# Sequence variants of a minibinder against a Paenibacillaceae acetyltransferase

The target is an acetyltransferase (ribosomal protein N-acetylase) from Paenibacillaceae, or possibly one domain of it.

Target sequence: MTDMKAEHDGDGGLPVELRGMRIVPMSAAHAEAICSWRYPPPYDRFNWPSWEEMSARGIEFGDPWLRETQYAAVLNVRDELIGYVQFFPLLKVTRLGLGLRPDLCGKGAGAVLTRLAAEEALRRSPGDEVDLEVLAWNTRAIRAYEKAGFVLDDTYCRQTSAGPEMFHCMVYRPAIPQAPNHPF

Starting binder sequence: MRFVEIFAGSERMSEYVLGLLRRLFRDLLKGYIGRRNRRQLERFREDHPEVYEELREEAERER

Structure prediction before any mutation:
């Protein structure tokens, strides 16, 4: 399957199903739906445990306090759940975790969601830097983050359940606006 | 400065932050820590040196 579908003709930006993205509080119903998402290989490592396990054990957004304080859902203009964000609080840094519904991956939505999440992180914590960690082999995500204004800052090894793996840390560096052209 | 405010403001937040710090110390001891993650531990050490040392010693005992 190609990732290179052109945007529709006309003056529009994103496809209609991806327009009007907004970040809202994550409900238990949102959390349960996210736990049902299944990604194709090699992205299946990003599948969550079942909602039953998540909620019974208080894993991440299965814990109501973490869900309320660190997680958010992303809806489109039709109020359909299309993604989620985690705003992970570090000292003077908000670290993002991001996910798209599987059928929406590879359609340009990643960059839009990522920029939306970074700007919301700055709204919540104006003095913070915003960063994220990404597996170095995940070039699809890295491209989306670059398009959103993130730049590579560091690369290091981490132990995962699949053994040691290389990660990038990328930091949000939005472009500085050009000075306007003045006839004066 | 932010860490102190977060740590002092809630018992639940204090437990969460301690859990995070324990995971960062385990990564540090394994040599699996990037520059930005190391900076987080350094910031915590500056604000709470006694708690930092206690958590570091705990991680060493669990190694």
């Amino acid at each position: 399957m190609t990732d290179m579908k052109a945007e529709h003709d006309g003056d529009g930006g994103l496809p209609v199903e991806l327009r009007g993205m907004r970040i809202v509080p994550m409900s238990a119903a949102h959390a349960e739906a996210i736990c049902s998402w299944r990604y194709p290989p090699p992205y299946d490592r990003f599948n969550w445990p079942s909602w039953e396990e998540m909620s019974a054990r208080g894993i991440e957004f299965g814990d109501p306090w973490l869900r309320e304080t660190q997680y958010a859902a992303v809806l489109n203009v039709r109020d359909e759940l299309i993604g989620y964000v985690q705003f992970f609080p570090l000292l003077k840094v908000t670290r993002l975790g991001l996910g798209l519904r599987p059928d929406l991956c590879g359609k340009g939505a990643g960059a839009v969601l990522t920029r939306l999440a970074a700007e919301e992180a700055l709204r919540r914590s104006p003095g913070d830097e915003v960063d994220l960690e990404v597996l170095a082999w995940n070039t699809r995500a890295i491209r989306a983050y670059e398009k959103a204004g993130f730049v590579l800052d560091d690369t290091y090894c981490r132990q995962t359940s699949a053994g040691p793996e290389m990660f990038h840390c990328m930091v949000y560096r939005p472009a500085i606006p050009q000075a306007p052209n003045h006839p004066f | 400065m932010r860490f102190v405010e977060i740590f002092a403001g809630s018992e639940r937040m204090s437990e969460y932050v301690l859990g995070l710090l324990r995971r960062l110390f385990r990564d540090l001891l394994k040599g699996y820590i990037g520059r930005r993650n190391r900076r987080q531990l350094e910031r915590f050490r500056e604000d709470h040196p006694e708690v930092y040392e206690e958590l570091r010693e705990e991680a060493e005992r669990e190694r």

All structures and effects on binding described here are computational predictions, not measurements.

## 1. R to K at position 35

The first mutant swaps R to K at position 35 of the binder and ranks about level with the starting design. Like arginine, lysine forms a salt bridge with target D153, hydrogen bonds to its backbone and rests against target D154. Either positive side chain seems to suit this acidic patch. The starting design remains the parent sequence.

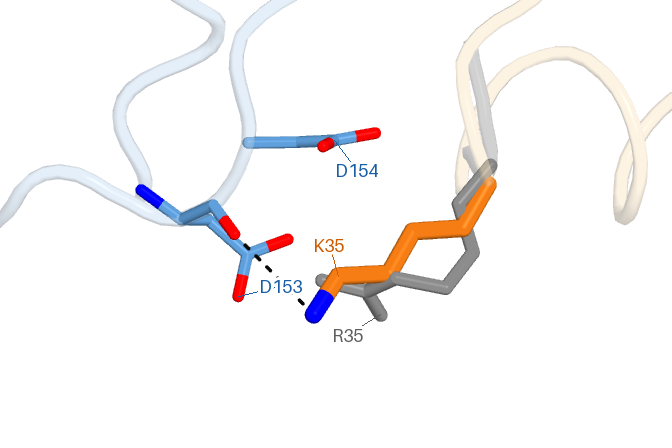
R to K at position 35 beside target D153 and D154, with the old side chain gray, the new one orange and target residues blue. Here and below, any dashes link polar atoms that lie close in one sampled model; a bond that most other predictions lack is treated as absent in the text.

## 2. R to M at position 23, G to W at position 34

Combining R to M at position 23 with G to W at position 34 makes the modelled interaction far weaker. In the parent sequence, R23 only grazes target F88, and G34 lies in a loop just within reach of target D154 and Y156. The mutant cannot be placed reliably on the target. Tryptophan may crowd the loop or distort its backbone, but the two effects cannot be separated.

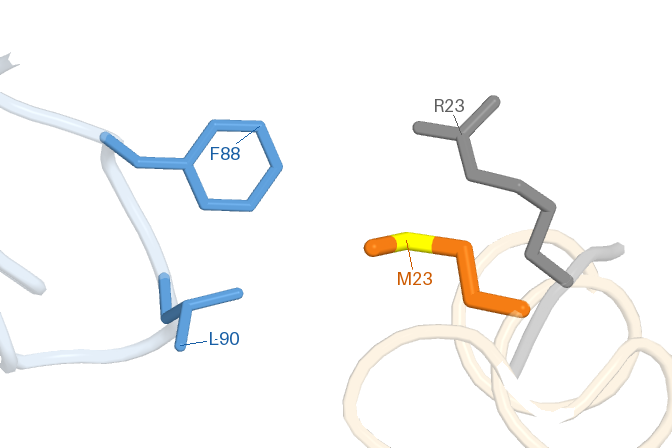
R to M at position 23, near target F88 and L90.

## 3. E to K at position 11, Q to Y at position 40

With E to K at position 11 and Q to Y at position 40, the binder ranks worse. Neither residue at position 11 makes a lasting contact with the target. Binder Q40, in the second helix, lies against target L90 and L91 and hydrogen bonds to the L91 backbone. Tyrosine keeps the packing but loses that bond, a plausible cost, although the swap is not tested alone.

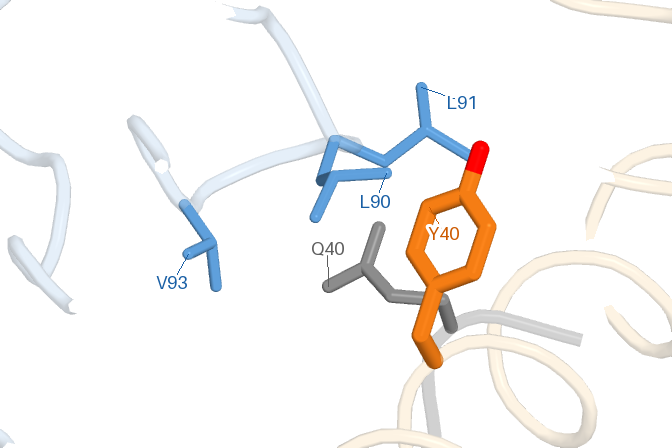
Q to Y at position 40, with target L90, L91 and V93.

## 4. L to F at position 20

The predicted effect of L to F at position 20 is positive, and this mutant becomes the parent sequence. Both side chains reach from the first helix to target F88 and L90, but the broader aromatic ring probably covers this hydrophobic surface more fully. Nearby, binder M13 gains contact with target P89, while binder Y16 gives up a hydrogen bond to target Q70.

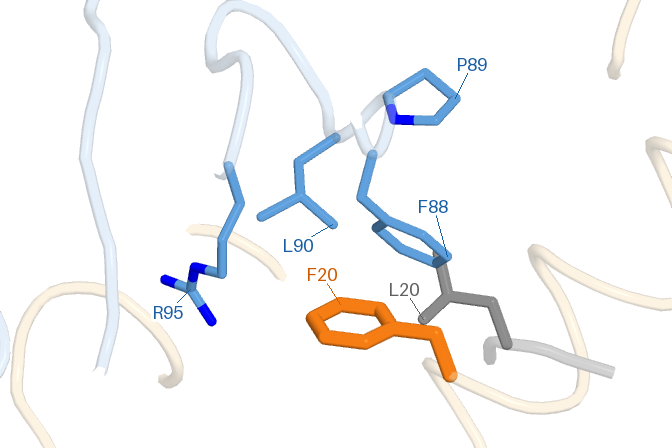
L to F at position 20, with target F88, P89, L90 and R95.

## 5. M to Q at position 13

Swapping M to Q at position 13 leaves the ranking essentially unchanged, and the parent sequence keeps methionine. Both residues lean on target W65 and P89 from a binder loop. A polar side chain of similar length apparently serves this contact about as well.

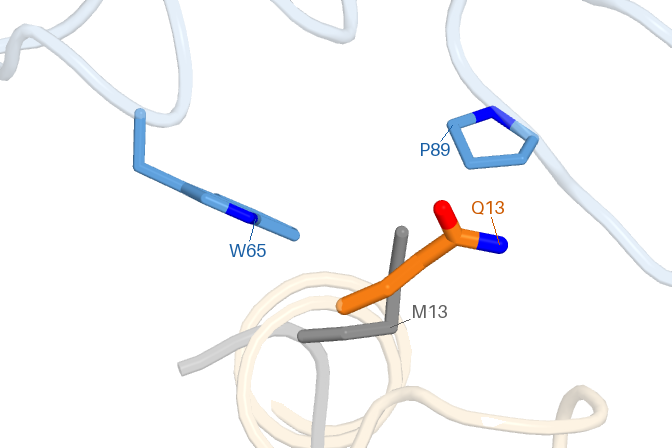
M to Q at position 13, beside target W65 and P89.

## 6. N to Y at position 37

The mutant with N to Y at position 37 scores far below the parent sequence. Binder N37 hydrogen bonds to target R95 and E133. Tyrosine bonds to both and adds packing against them and target Y156, so its own contacts do not explain the drop. Its bulk may disturb the seating of the second helix, since binder R36 no longer packs against target D131, nor binder Q40 against target L90.

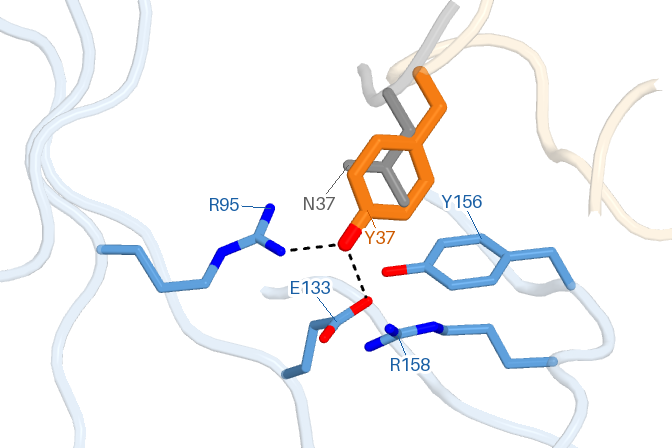
N to Y at position 37, among target R95, E133, Y156 and R158.

## 7. S to M at position 10, N to V at position 37

Together, S to M at position 10 and N to V at position 37 have a strongly negative predicted effect. Before the swaps, binder S10 touches target W65, and binder N37 links target R95 and E133. Afterward, no dependable bound arrangement emerges. Valine's side chain cannot form those hydrogen bonds, a likely penalty, though methionine may also contribute.

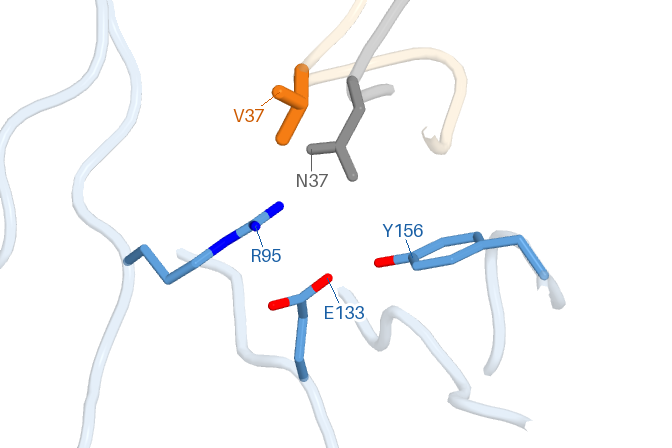
N to V at position 37, with target R95, E133 and Y156.

## 8. Q to L at position 40

A single swap, Q to L at position 40, underperforms in silico. Leucine sits against target L90 and V93, but loses both the packing and the backbone hydrogen bond that glutamine makes with target L91. A patch lined with hydrophobic side chains still exposes polar backbone atoms, which may be why an amide does better here.

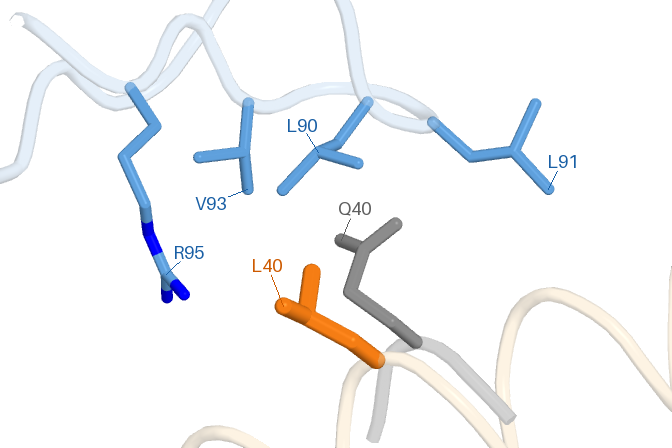
Q to L at position 40, with target L90, L91, V93 and R95.

## 9. S to M at position 10, Q to Y at position 40

Pairing S to M at position 10 with Q to Y at position 40 gives a mutant that ranks far worse. Methionine loses serine's contact with target W65. Tyrosine leaves target L91, instead meeting L90 and V93 and hydrogen bonding to D131, while binder F44 settles against target L91. The new contacts apparently fail to compensate, but each swap's share of the loss is unknown.

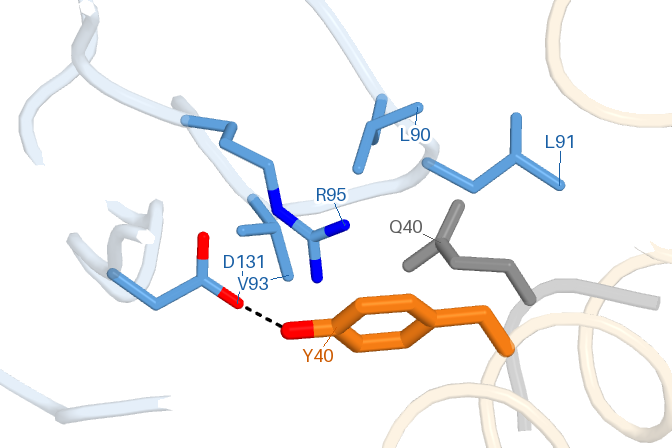
Q to Y at position 40, with target L90, L91, V93, R95 and D131.

## 10. R to Y at position 12, Y to I at position 32

After R to Y at position 12 and Y to I at position 32, the modelled interaction gets weaker. The first swap removes a salt bridge to target D63 and packing against W65. The second replaces a ring spread across target C157, R158, Q159 and P164 with a shorter side chain that scarcely reaches C157. Either loss, or both, could be responsible.

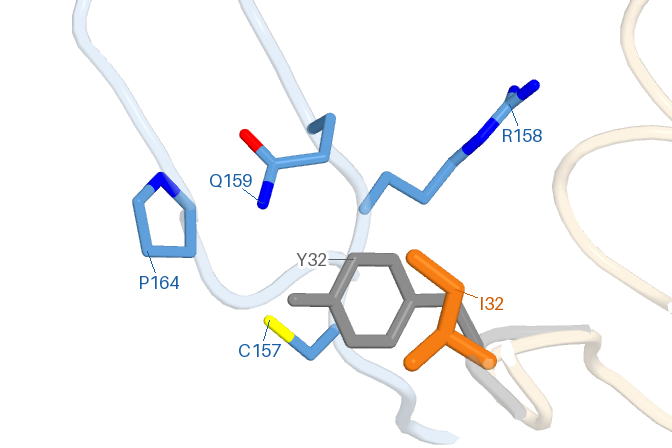
Y to I at position 32, near target C157, R158, Q159 and P164.

## 11. V to L at position 17, F to L at position 44

The mutant carrying V to L at position 17 and F to L at position 44 outperforms the parent sequence in silico, and both swaps are carried forward. Valine has no consistent target contact, whereas the longer leucine reaches target L90 and L91. Position 44 only brushes target L91 before and after. Added hydrophobic packing at position 17 is a plausible explanation, but neither swap is isolated.

Other contacts change too. Binder Y32 now hydrogen bonds to target D154 and lies against D154 and Y156. Binder R12 and M13 leave target W65, and R12 loses its salt bridge to target D63.

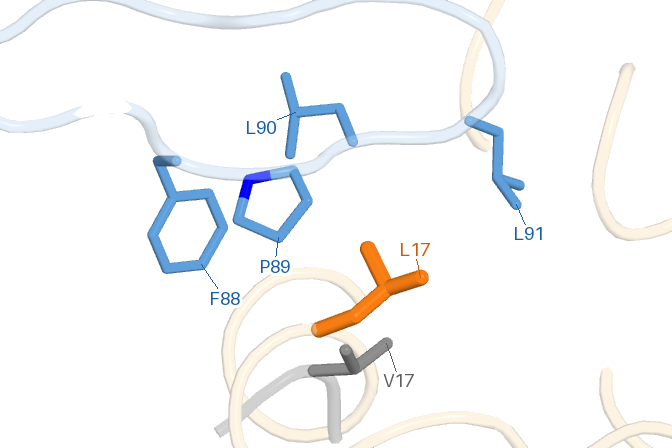
V to L at position 17, with target F88, P89, L90 and L91.

## 12. F to R at position 20

Changing F to R at position 20 yields a mutant that scores below the new parent sequence. Arginine still lies along target F88 and L90, but brings a positive charge close to target R95. Repulsion and a poorer match to the hydrophobic surface probably both count against it.

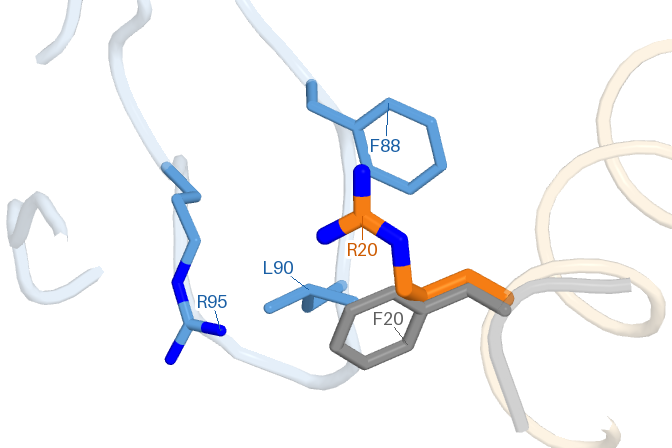
F to R at position 20, beside target F88, L90 and R95.

## 13. I to V at position 33

The swap of I to V at position 33 ranks worse. Isoleucine makes only glancing contact with target Y156, and valine with Y156 and C157, so direct contacts explain little. The effect may be indirect, as binder L17 loses target L91 and binder Y32 loses target D154, although binder R12 regains its earlier contacts.

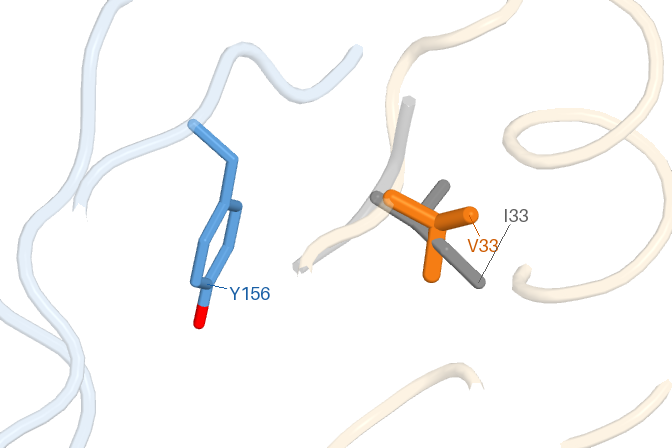
I to V at position 33, next to target Y156.

## 14. L to F at position 17, D to K at position 27

For L to F at position 17 combined with D to K at position 27, the predicted effect is negative. Phenylalanine retains leucine's contacts with target L90 and L91. Binder D27 forms a salt bridge with target R158, and lysine puts a like charge there instead. That reversal is a reasonable suspect, but the larger ring may matter too, and binder Y16 also loses its contacts with target D63 and W65.

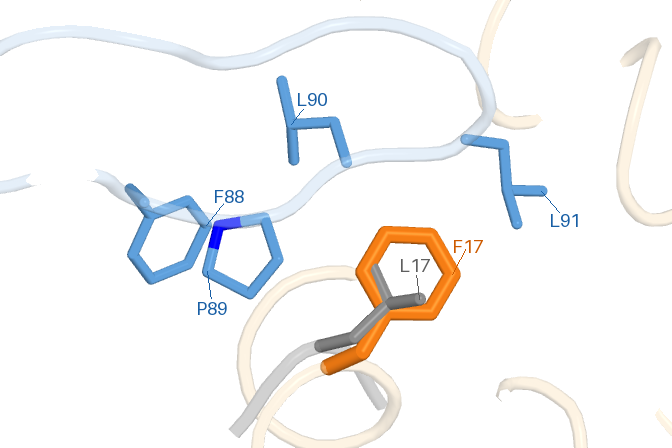
L to F at position 17, with target F88, P89, L90 and L91.

## 15. Y to F at position 32, G to L at position 34

With Y to F at position 32 and G to L at position 34, the modelled interaction becomes far weaker. In the parent sequence both residues lie by target D154 and Y156, but the mutant has no trustworthy placement. Phenylalanine lacks tyrosine's hydrogen-bonding hydroxyl, and leucine adds bulk where there was no side chain. Both mutants that replace G34 fare very poorly, suggesting that the loop needs glycine's small size or flexibility, though each carries a second swap.

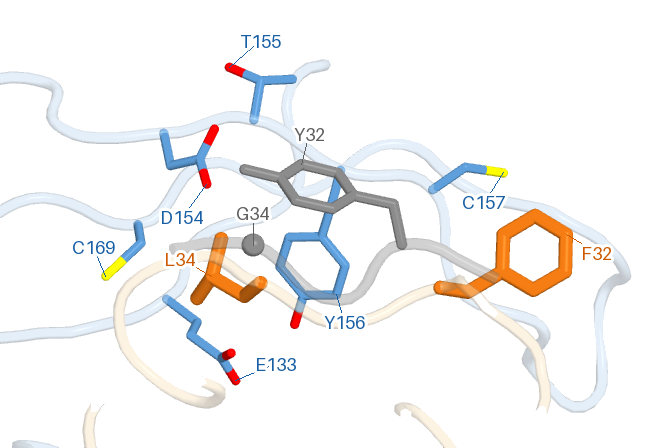
G to L at position 34 and Y to F at position 32, with target E133, D154, T155, Y156, C157 and C169.

## 16. L to Y at position 17

On its own, L to Y at position 17 underperforms the parent sequence in silico. Tyrosine touches target L90 but not L91, and the binder shifts, moving its Y32 from target D154 and Y156 to C157, R158 and P164. The larger, more polar ring seems to fit less well than leucine.

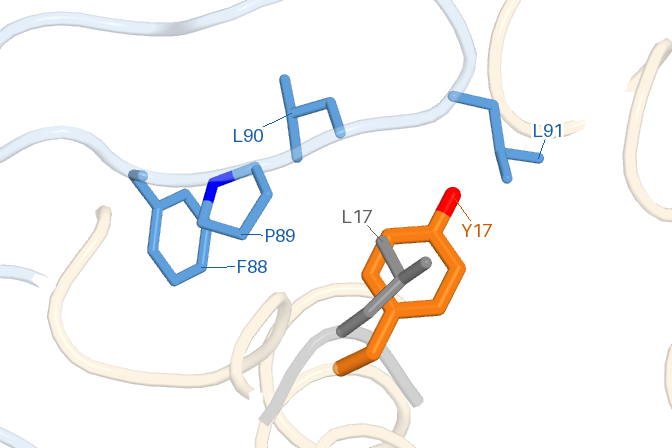
L to Y at position 17, with target F88, P89, L90 and L91.

## 17. L to I at position 18, Y to E at position 32

A mutant with L to I at position 18 and Y to E at position 32 ranks on a par with the parent sequence, and neither swap is kept. Position 18 has no persistent target contact in either form. Glutamate gives up tyrosine's hydrogen bond to target D154 and only skims Y156 and C157. The contacts of binder Y32 may therefore be dispensable, which cautions against blaming earlier declines on their loss alone.

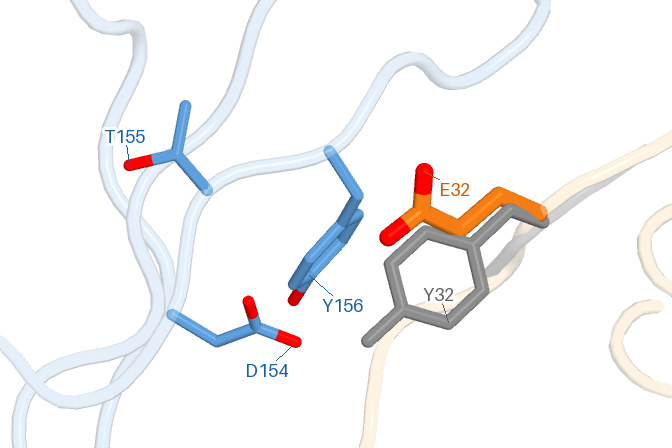
Y to E at position 32, near target D154, T155 and Y156.

## The resulting design and what the target favors

The best design overall is mutant 11, which ranks far better than the start. It carries L to F at position 20, V to L at position 17 and F to L at position 44, and its interface is predicted with confidence.

Final binder sequence: MRFVEIFAGSERMSEYLLGFLRRLFRDLLKGYIGRRNRRQLERLREDHPEVYEELREEAERER

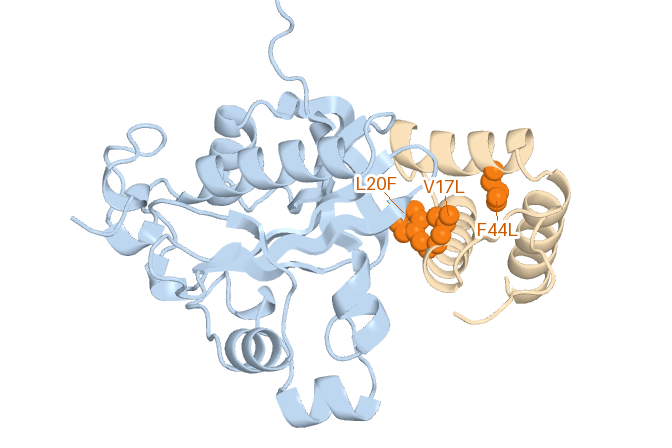
The final complex, with the target pale blue, the binder pale orange and the side chains that differ from the start as orange spheres.

The predictions favor hydrophobic side chains on the binder's first helix, facing target F88, L90 and L91. Of those tried, phenylalanine does best at position 20 and leucine at position 17. On the same helix, Y16 lies against target W65, L66 and F88 and hydrogen bonds to D63, while the acidic binder residue D27 pairs with target R158.

On the second helix, the favored chemistry is polar. Position 35 accepts arginine or lysine opposite target D153 and D154, and a compact asparagine at 37 hydrogen bonds to target R95, E133 and Y156. Glutamine at 40 both packs against target L91 and bonds to its backbone. Binder R36 forms salt bridges with target E129 and D131, and binder R43 also bonds to the target L91 backbone, though neither arginine is varied.

The predictions argue against a positive charge at binder position 20, tyrosine at 17 or 37, leucine at 40 and shortening I33 to valine. Paired swaps suggest, less firmly, keeping binder S10, D27 and G34 and avoiding valine at 37 and tyrosine at 40. Overall, a modest increase in size is favored over the target's hydrophobic patch, while the amides that hydrogen bond to the target are best left in place.